# Nanobody mutations at a helical site on a phage coil-containing protein

A helical surface that mixes exposed hydrocarbon with carboxylates and amides poses a chemical problem: a binder must cover the nonpolar patches without stripping water from polar groups that it cannot pair. The site considered here belongs to a coil-containing protein from an unclassified Caudoviricetes phage, possibly a single domain of it, and the binder is a nanobody. All structures and outcomes below are computational predictions, untested by experiment.

Target sequence: MATLFIHAVIETQTKLEALHGLVTAFKMPKELGAAIGEASTRCKQLEDSIRRDSRLEAQLNIDEFKSYAQEALIITVNLGEPTIGNLLDRIFNEMNNDI

Starting nanobody: EVQLVESGGGLVQAGGSLRLFCAASGFIDSKSPMAWLRQAPGKRREWVALIRNPPYMRYADSVKDRFTISRDNAKNTVSLQMNSLKPEDTAIYFCARVDQSFKLLWGQGTQVTVSS

Folding the sequences together gives this model.
Amino acid sequence: MATLFIHAVIETQTKLEALHGLVTAFKMPKELGAAIGEASTRCKQLEDSIRRDSRLEAQLNIDEFKSYAQEALIITVNLGEPTIGNLLDRIFNEMNNDI
Amino acid sequence: EVQLVESGGGLVQAGGSLRLFCAASGFIDSKSPMAWLRQAPGKRREWVALIRNPPYMRYADSVKDRFTISRDNAKNTVSLQMNSLKPEDTAIYFCARVDQSFKLLWGQGTQVTVSS
Repeated sequence: MATLFIHAVIETQTKLEALHGLVTAFKMPKELGAAIGEASTRCKQLEDSIRRDSRLEAQLNIDEFKSYAQEALIITVNLGEPTIGNLLDRIFNEMNNDI
Repeated sequence: EVQLVESGGGLVQAGGSLRLFCAASGFIDSKSPMAWLRQAPGKRREWVALIRNPPYMRYADSVKDRFTISRDNAKNTVSLQMNSLKPEDTAIYFCARVDQSFKLLWGQGTQVTVSS
């Protein structure tokens, strides 16, 4: 069991929830908020899958997380300012090193 | 290395239609999103549409209900059907993806010009 891996997943989920709130509050594209929210949901479900020791469910949640992460990064092109995209890129690459 | 090649651009009158094609030169997982971006003269590149696992599609508000993205995994292509075109749709259109290192990648683009 990867106790350190679960901590990384929880930390990533926490960061994504904070960013989701910020994106929603500041009239950013609703598609960006949706993608960040879905990526956060997959982190939560990944944590649950790890706790249940379900390797198949964990891999499915990793795949979905990566897909929503890629979607969010594509949508940040529309922000015209790189701050959110750079932050997401950092968050996603830190998580990607563990998965 | 996967390369993306766009085609199908051209000159069209306002109200007309055009279909863009994107061919990928390598394997792209069907779960990974593919997208169309565009860049109008003097403006920054912007996201237009994206597709991942059918039936999941998303569109920028400016093109919603006029543009349709589709994907053919067997042919390794992505298409953009553009209807009810407006002069403000004039741009270079790029096929795009994000790789496993979370880098945004796109092709050389295809020019779409919509005349009044």

Numbering runs sequentially along each chain, not by an antibody scheme. Mutated residues always belong to the binder, and the residues they contact to the target. Each mutant is built on, and compared with, the best design so far, called the parent.

## The CDR loops along the target helices

S32D/Y56R/Q100M alters all three CDRs. S32 grazes target Q70, Y56 packs on Y68 and E71 and hydrogen-bonds to the latter, and Q100 makes a backbone hydrogen bond to N96. The prediction is essentially unchanged, and the parent stays. D32 hydrogen-bonds to Q70, R56 forms a salt bridge with E71, and M100 packs on K66, but backbone hydrogen bonds to target S67 and N78 disappear, possibly offsetting these additions.

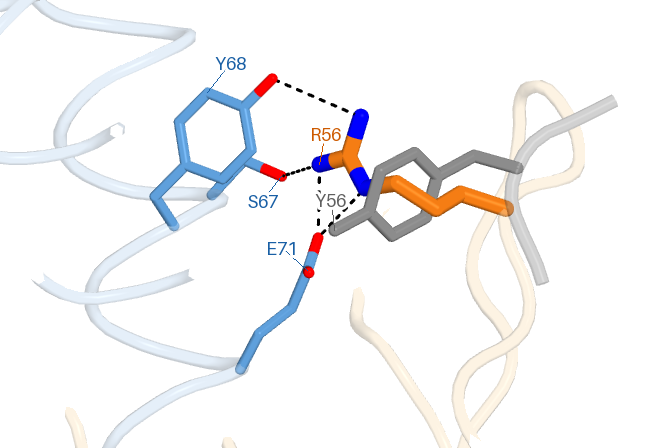
Y56R beside target S67, Y68 and E71, with the old side chain gray, the new one orange and target residues blue. Each close-up shows one of several predicted models, with close polar atoms joined by dashes; the description keeps to bonds found in a majority of the models.

In Y59R/F102V/L104E, two of the replaced residues make only marginal contact, Y59 with target E31 and L104 with I74 and V77, while F102 packs against A69, Q70, L73, F92, N93 and N96. A large predicted loss follows, and no reliable pose emerges. Valine may be too small to replace the ring, although the new charges could also contribute.

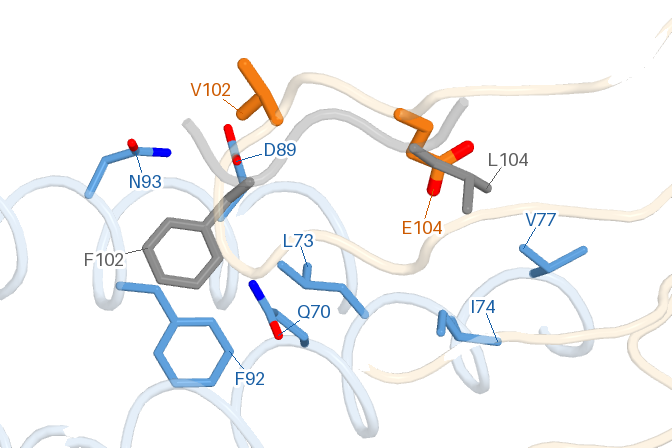
F102V and L104E overlaid on the parent's pose, near target L73, I74, D89 and F92.

R52Y/Y56F/Q100H replaces R52, which pairs with target E64 and hydrogen-bonds to S67, along with Y56 at E71 and Q100 at N96. The predicted loss is large, and the binder cannot be placed with confidence. Removing both a cation and a hydroxyl from CDR2 plausibly leaves the two glutamates poorly paired.

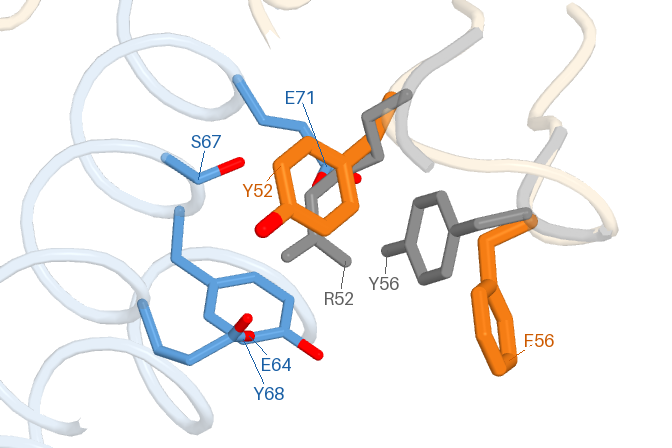
R52Y and Y56F overlaid on the parent's pose, near target E64, S67, Y68 and E71.

## Around target Q70 and E71

P33L/N53R/S101N changes a CDR1 proline resting on target Q70, E71 and I74, a CDR2 asparagine with no stable partner, and a CDR3 serine that brushes D89 and N93. This mutant gives a predicted gain and becomes the parent. L33 keeps the proline's contacts, R53 lightly touches D63 and S67, and N101 hydrogen-bonds to N96. Binder K31 and D99 also acquire backbone hydrogen bonds to target Q70. Better loop seating may explain the gain, but no single mutation can be credited.

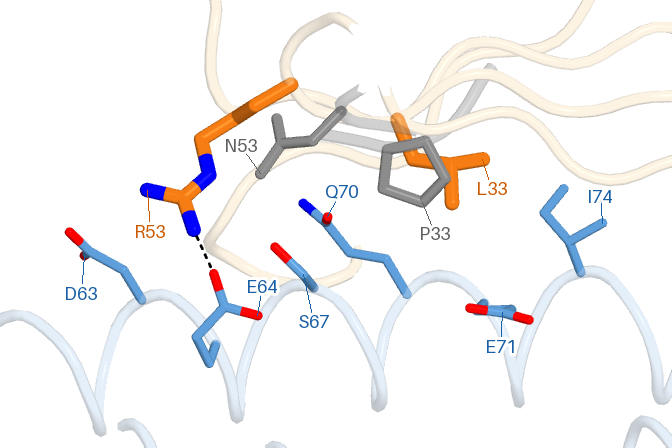
P33L and N53R with target D63, E64, S67, Q70, E71 and I74.

L33I/Y56R/D99F acts on the leucine over target Q70, E71 and I74, the tyrosine hydrogen-bonded to E71, and the aspartate with a backbone bond to Q70. The result is a large predicted loss without a dependable pose. Branching at position 33 or bulk at 99 might disturb the fit around Q70, though the effects cannot be separated.

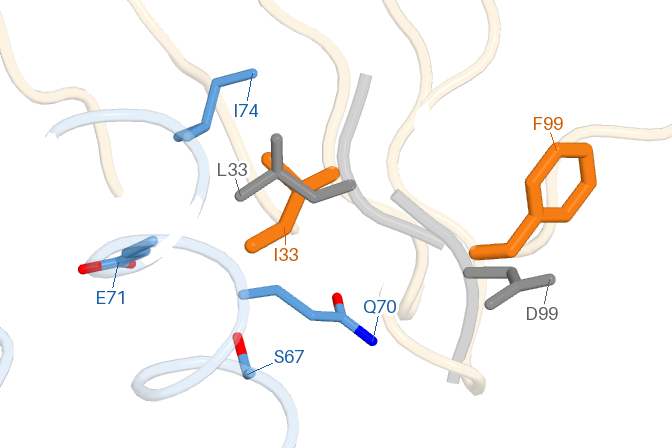
L33I and D99F near target S67, Q70, E71 and I74.

V98K changes only a CDR3 valine that packs on target Q70 and I74 and makes a backbone hydrogen bond to Q70. It incurs a large predicted loss, leaving the pose unresolved. A long, charged side chain probably fits badly where a compact nonpolar one lies against the helix.

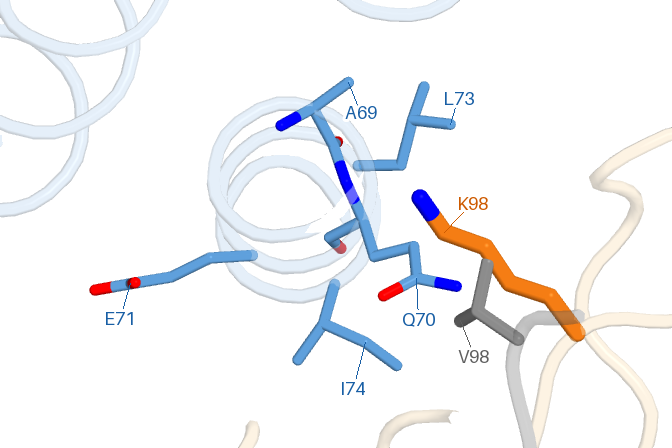
V98K overlaid on the parent's pose, near target Q70, L73 and I74.

K31R/L50E/Y56P replaces the lysine paired with target D63 and two CDR2 residues that contact E71. The models return a large predicted loss and no convincing complex. E50 would put a carboxylate next to E71, and proline removes a hydrogen-bond donor while constraining the loop; either could be responsible.

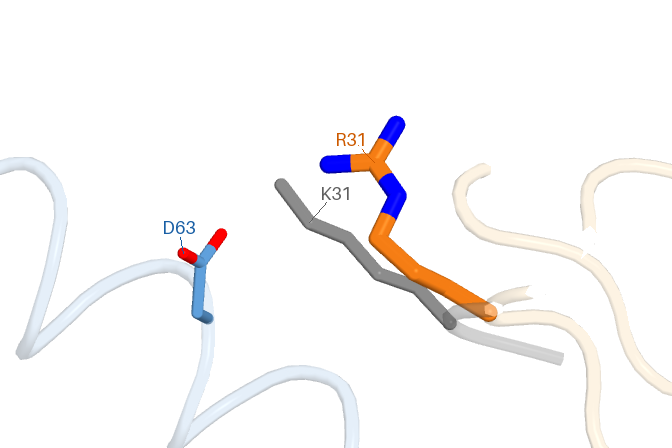
K31R beside target D63.

D99N neutralizes a CDR3 residue that reaches target Q70 through a backbone hydrogen bond. Neither gain nor loss is predicted, so D99 is kept. The bond survives with asparagine, suggesting that the charge matters little here.

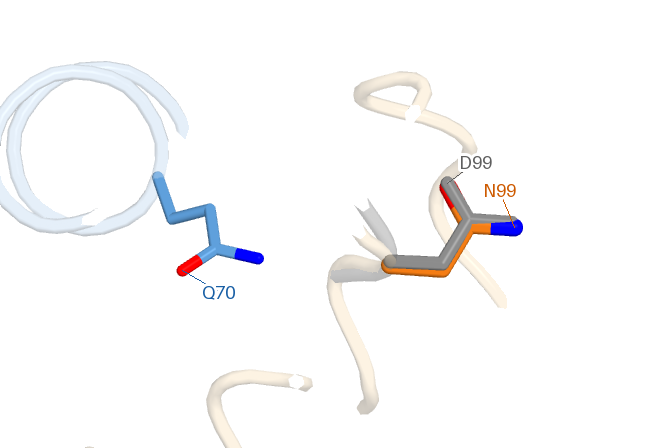
D99N beside target Q70.

Y56R on its own exchanges the tyrosine hydrogen-bonded to target E71. A predicted gain results, and the mutation is carried forward. R56 forms a salt bridge with E64 and a hydrogen bond to S67. Binder R52 now bonds to the backbone of target D63, while binder R58 loses its salt bridge with E71. A long cation appears to suit this acidic stretch, a benefit that the accompanying mutations or a different parent may have hidden earlier.

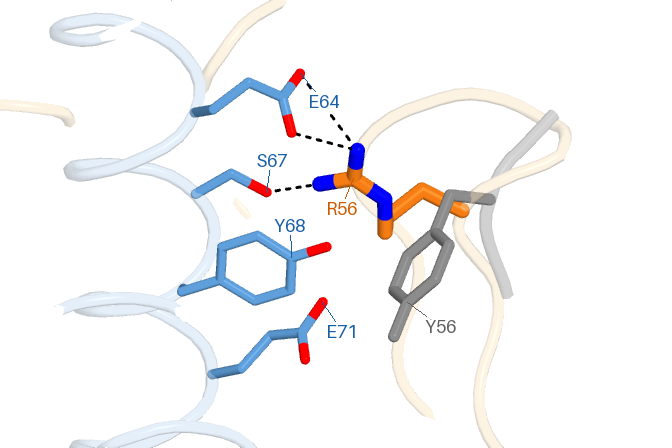
Y56R with target E64, S67, Y68 and E71.

## The central helix and its flanks

S32R/L33S/F102Q changes the serine grazing target Q70, the leucine over Q70, E71 and I74, and the phenylalanine against L73 and F92. The mutant shows a large predicted loss and finds no consistent pose. Making two packing residues polar probably weakens their fit to the nonpolar surface.

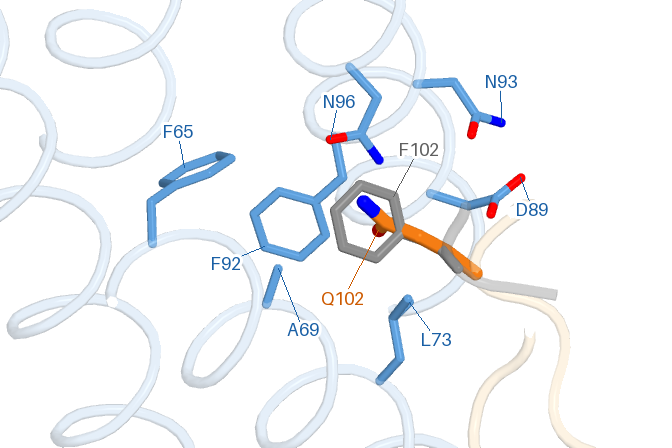
F102Q near target A69, L73, F92, N93 and N96.

L104K replaces a CDR3 leucine that makes only glancing contact with target I74. The outcome is a predicted gain, and this mutant takes over as parent. K104 forms a salt bridge with D89, and binder R58 recovers its pairing with target E71. Lysine seems to give up little packing while reaching a carboxylate at the edge of the site.

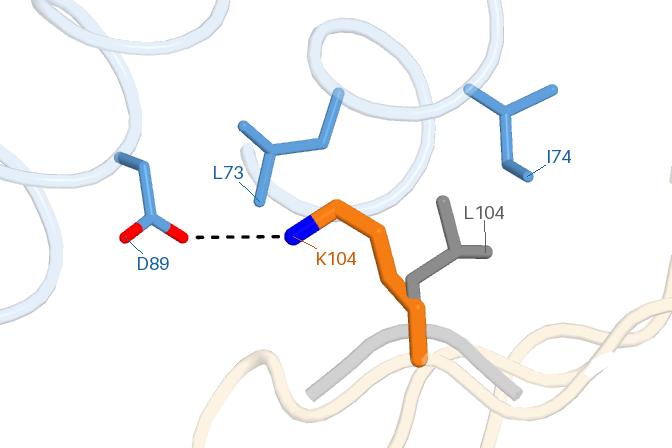
L104K with target L73, I74 and D89.

L33A/R56T/D99L alters the leucine on target Q70 and E71, the arginine bound to E64 and S67, and the aspartate at Q70. Together they bring a large predicted loss. A33 touches only Q70, T56 has no stable partner, and binder W47 loses its packing on target I74 and I75. L99 preserves the backbone bond, so the two shortened side chains are the likelier causes.

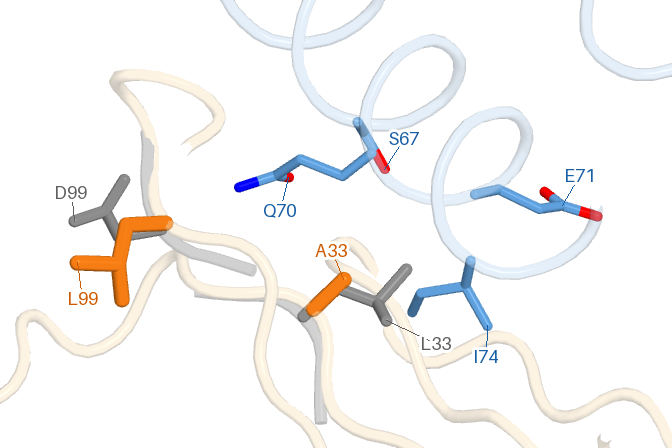
L33A and D99L near target S67, Q70, E71 and I74.

In P55D/Q100M/N101S, the proline has no lasting contact, Q100 makes a backbone hydrogen bond to target K66, and N101 hydrogen-bonds to N96. A loss is predicted. D55 remains unpaired, M100 packs on K66 with a backbone bond to N96, and S101 only skims N93 and N96. The missing asparagine bond, or an added acid in a loop facing acids, may account for the decline.

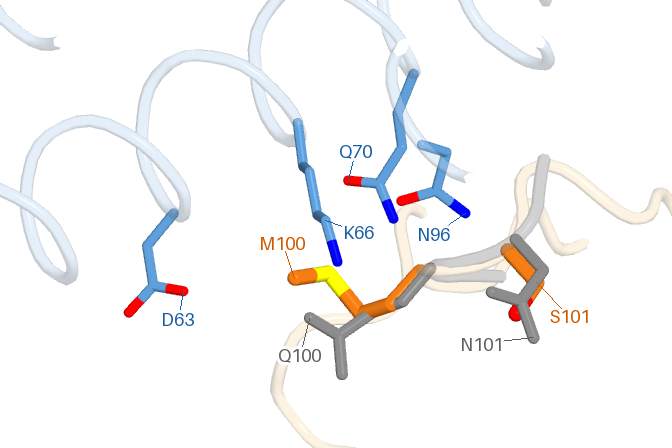
Q100M and N101S with target D63, K66, Q70 and N96.

## The CDR3 and CDR2 contact patches

A96F/N101L/K104H replaces an alanine just touching target I74 and the residues paired with N96 and D89. The predicted loss is large, with no trustworthy pose. Leucine cannot hydrogen-bond through its side chain, histidine is mostly neutral, and phenylalanine may crowd the base of CDR3; their individual shares are unknown.

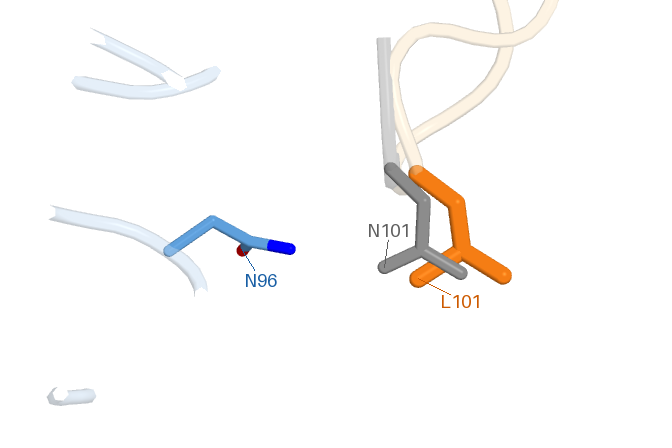
N101L beside target N96.

R58K exchanges the CDR2 arginine paired with target E71 for another cation. The prediction holds level, and the parent is retained. K58 keeps the salt bridge and packs on E71, while binder R53 pairs with target D63. Either basic side chain appears adequate.

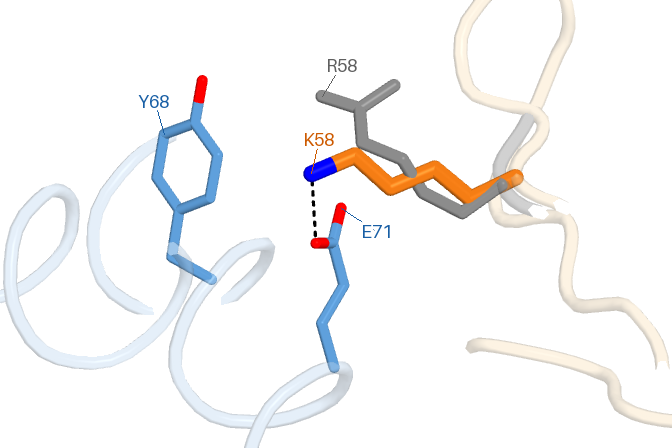
R58K with target Y68 and E71.

F102D changes only the ring that lies against target K66, A69, Q70, L73, F92, N93 and N96. This produces a large predicted loss and no credible pose. Aspartate probably both underfills the space and buries a charge near L73 and F92, consistent with the losses of the mutants carrying valine or glutamine here.

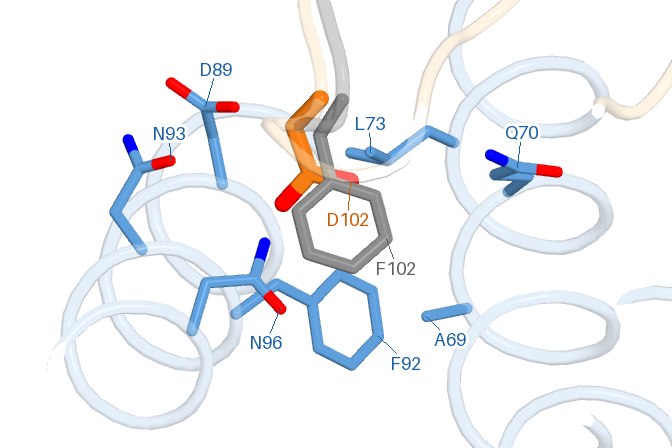
F102D among target A69, Q70, L73, F92, N93 and N96.

R56Y/R58N/Q100L replaces the arginines paired with target E64 and E71 and the glutamine with a backbone bond to K66. The triple mutant registers a large predicted loss. The pose shifts, Y56 has no stable contact, N58 makes just a hydrogen bond to E71, and L100 grazes K66, Q70 and N96. Reduced positive charge on CDR2 is a likely contributor.

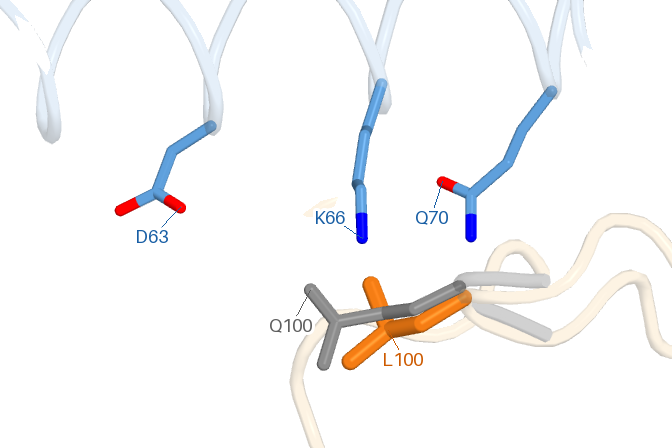
Q100L near target D63, K66 and Q70.

## The interface as a whole

The best design carries P33L/N53R/Y56R/S101N/L104K. It shows a large predicted gain over the starting nanobody, and its interface is modelled with confidence.

Final nanobody: EVQLVESGGGLVQAGGSLRLFCAASGFIDSKSLMAWLRQAPGKRREWVALIRRPPRMRYADSVKDRFTISRDNAKNTVSLQMNSLKPEDTAIYFCARVDQNFKKLWGQGTQVTVSS

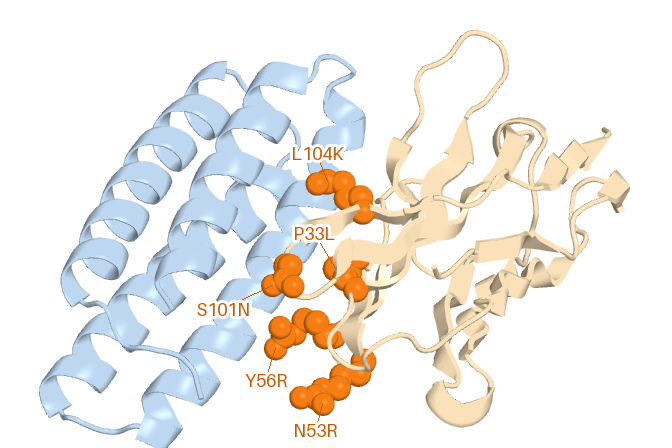
The final complex, with the target pale blue, the binder pale orange and side chains that differ from the start as orange spheres.

The predictions favor a nonpolar center bordered by positive charge. Binder F102 supplies a large ring against target L73 and F92, and V98 a compact nonpolar group against Q70 and I74. Binder L33 covers target Q70 and E71, and framework W47 rests on I74 and I75, although neither is tested alone.

Around this center, the models favor arginine at binder position 56 for target E64, lysine at 104 for D89, and either cation at 58 for E71. Binder K31 and R52 engage target D63, and the amide of binder N101 pairs with N96, with support only from contacts and combined mutations. Position 99 accepts aspartate or asparagine.

The predictions argue most directly against lysine at 98 and aspartate at 102. Combined mutants also caution against small or polar replacements at 33 and 102, and against removing cations from CDR2 or adding acids where it faces the target's carboxylates.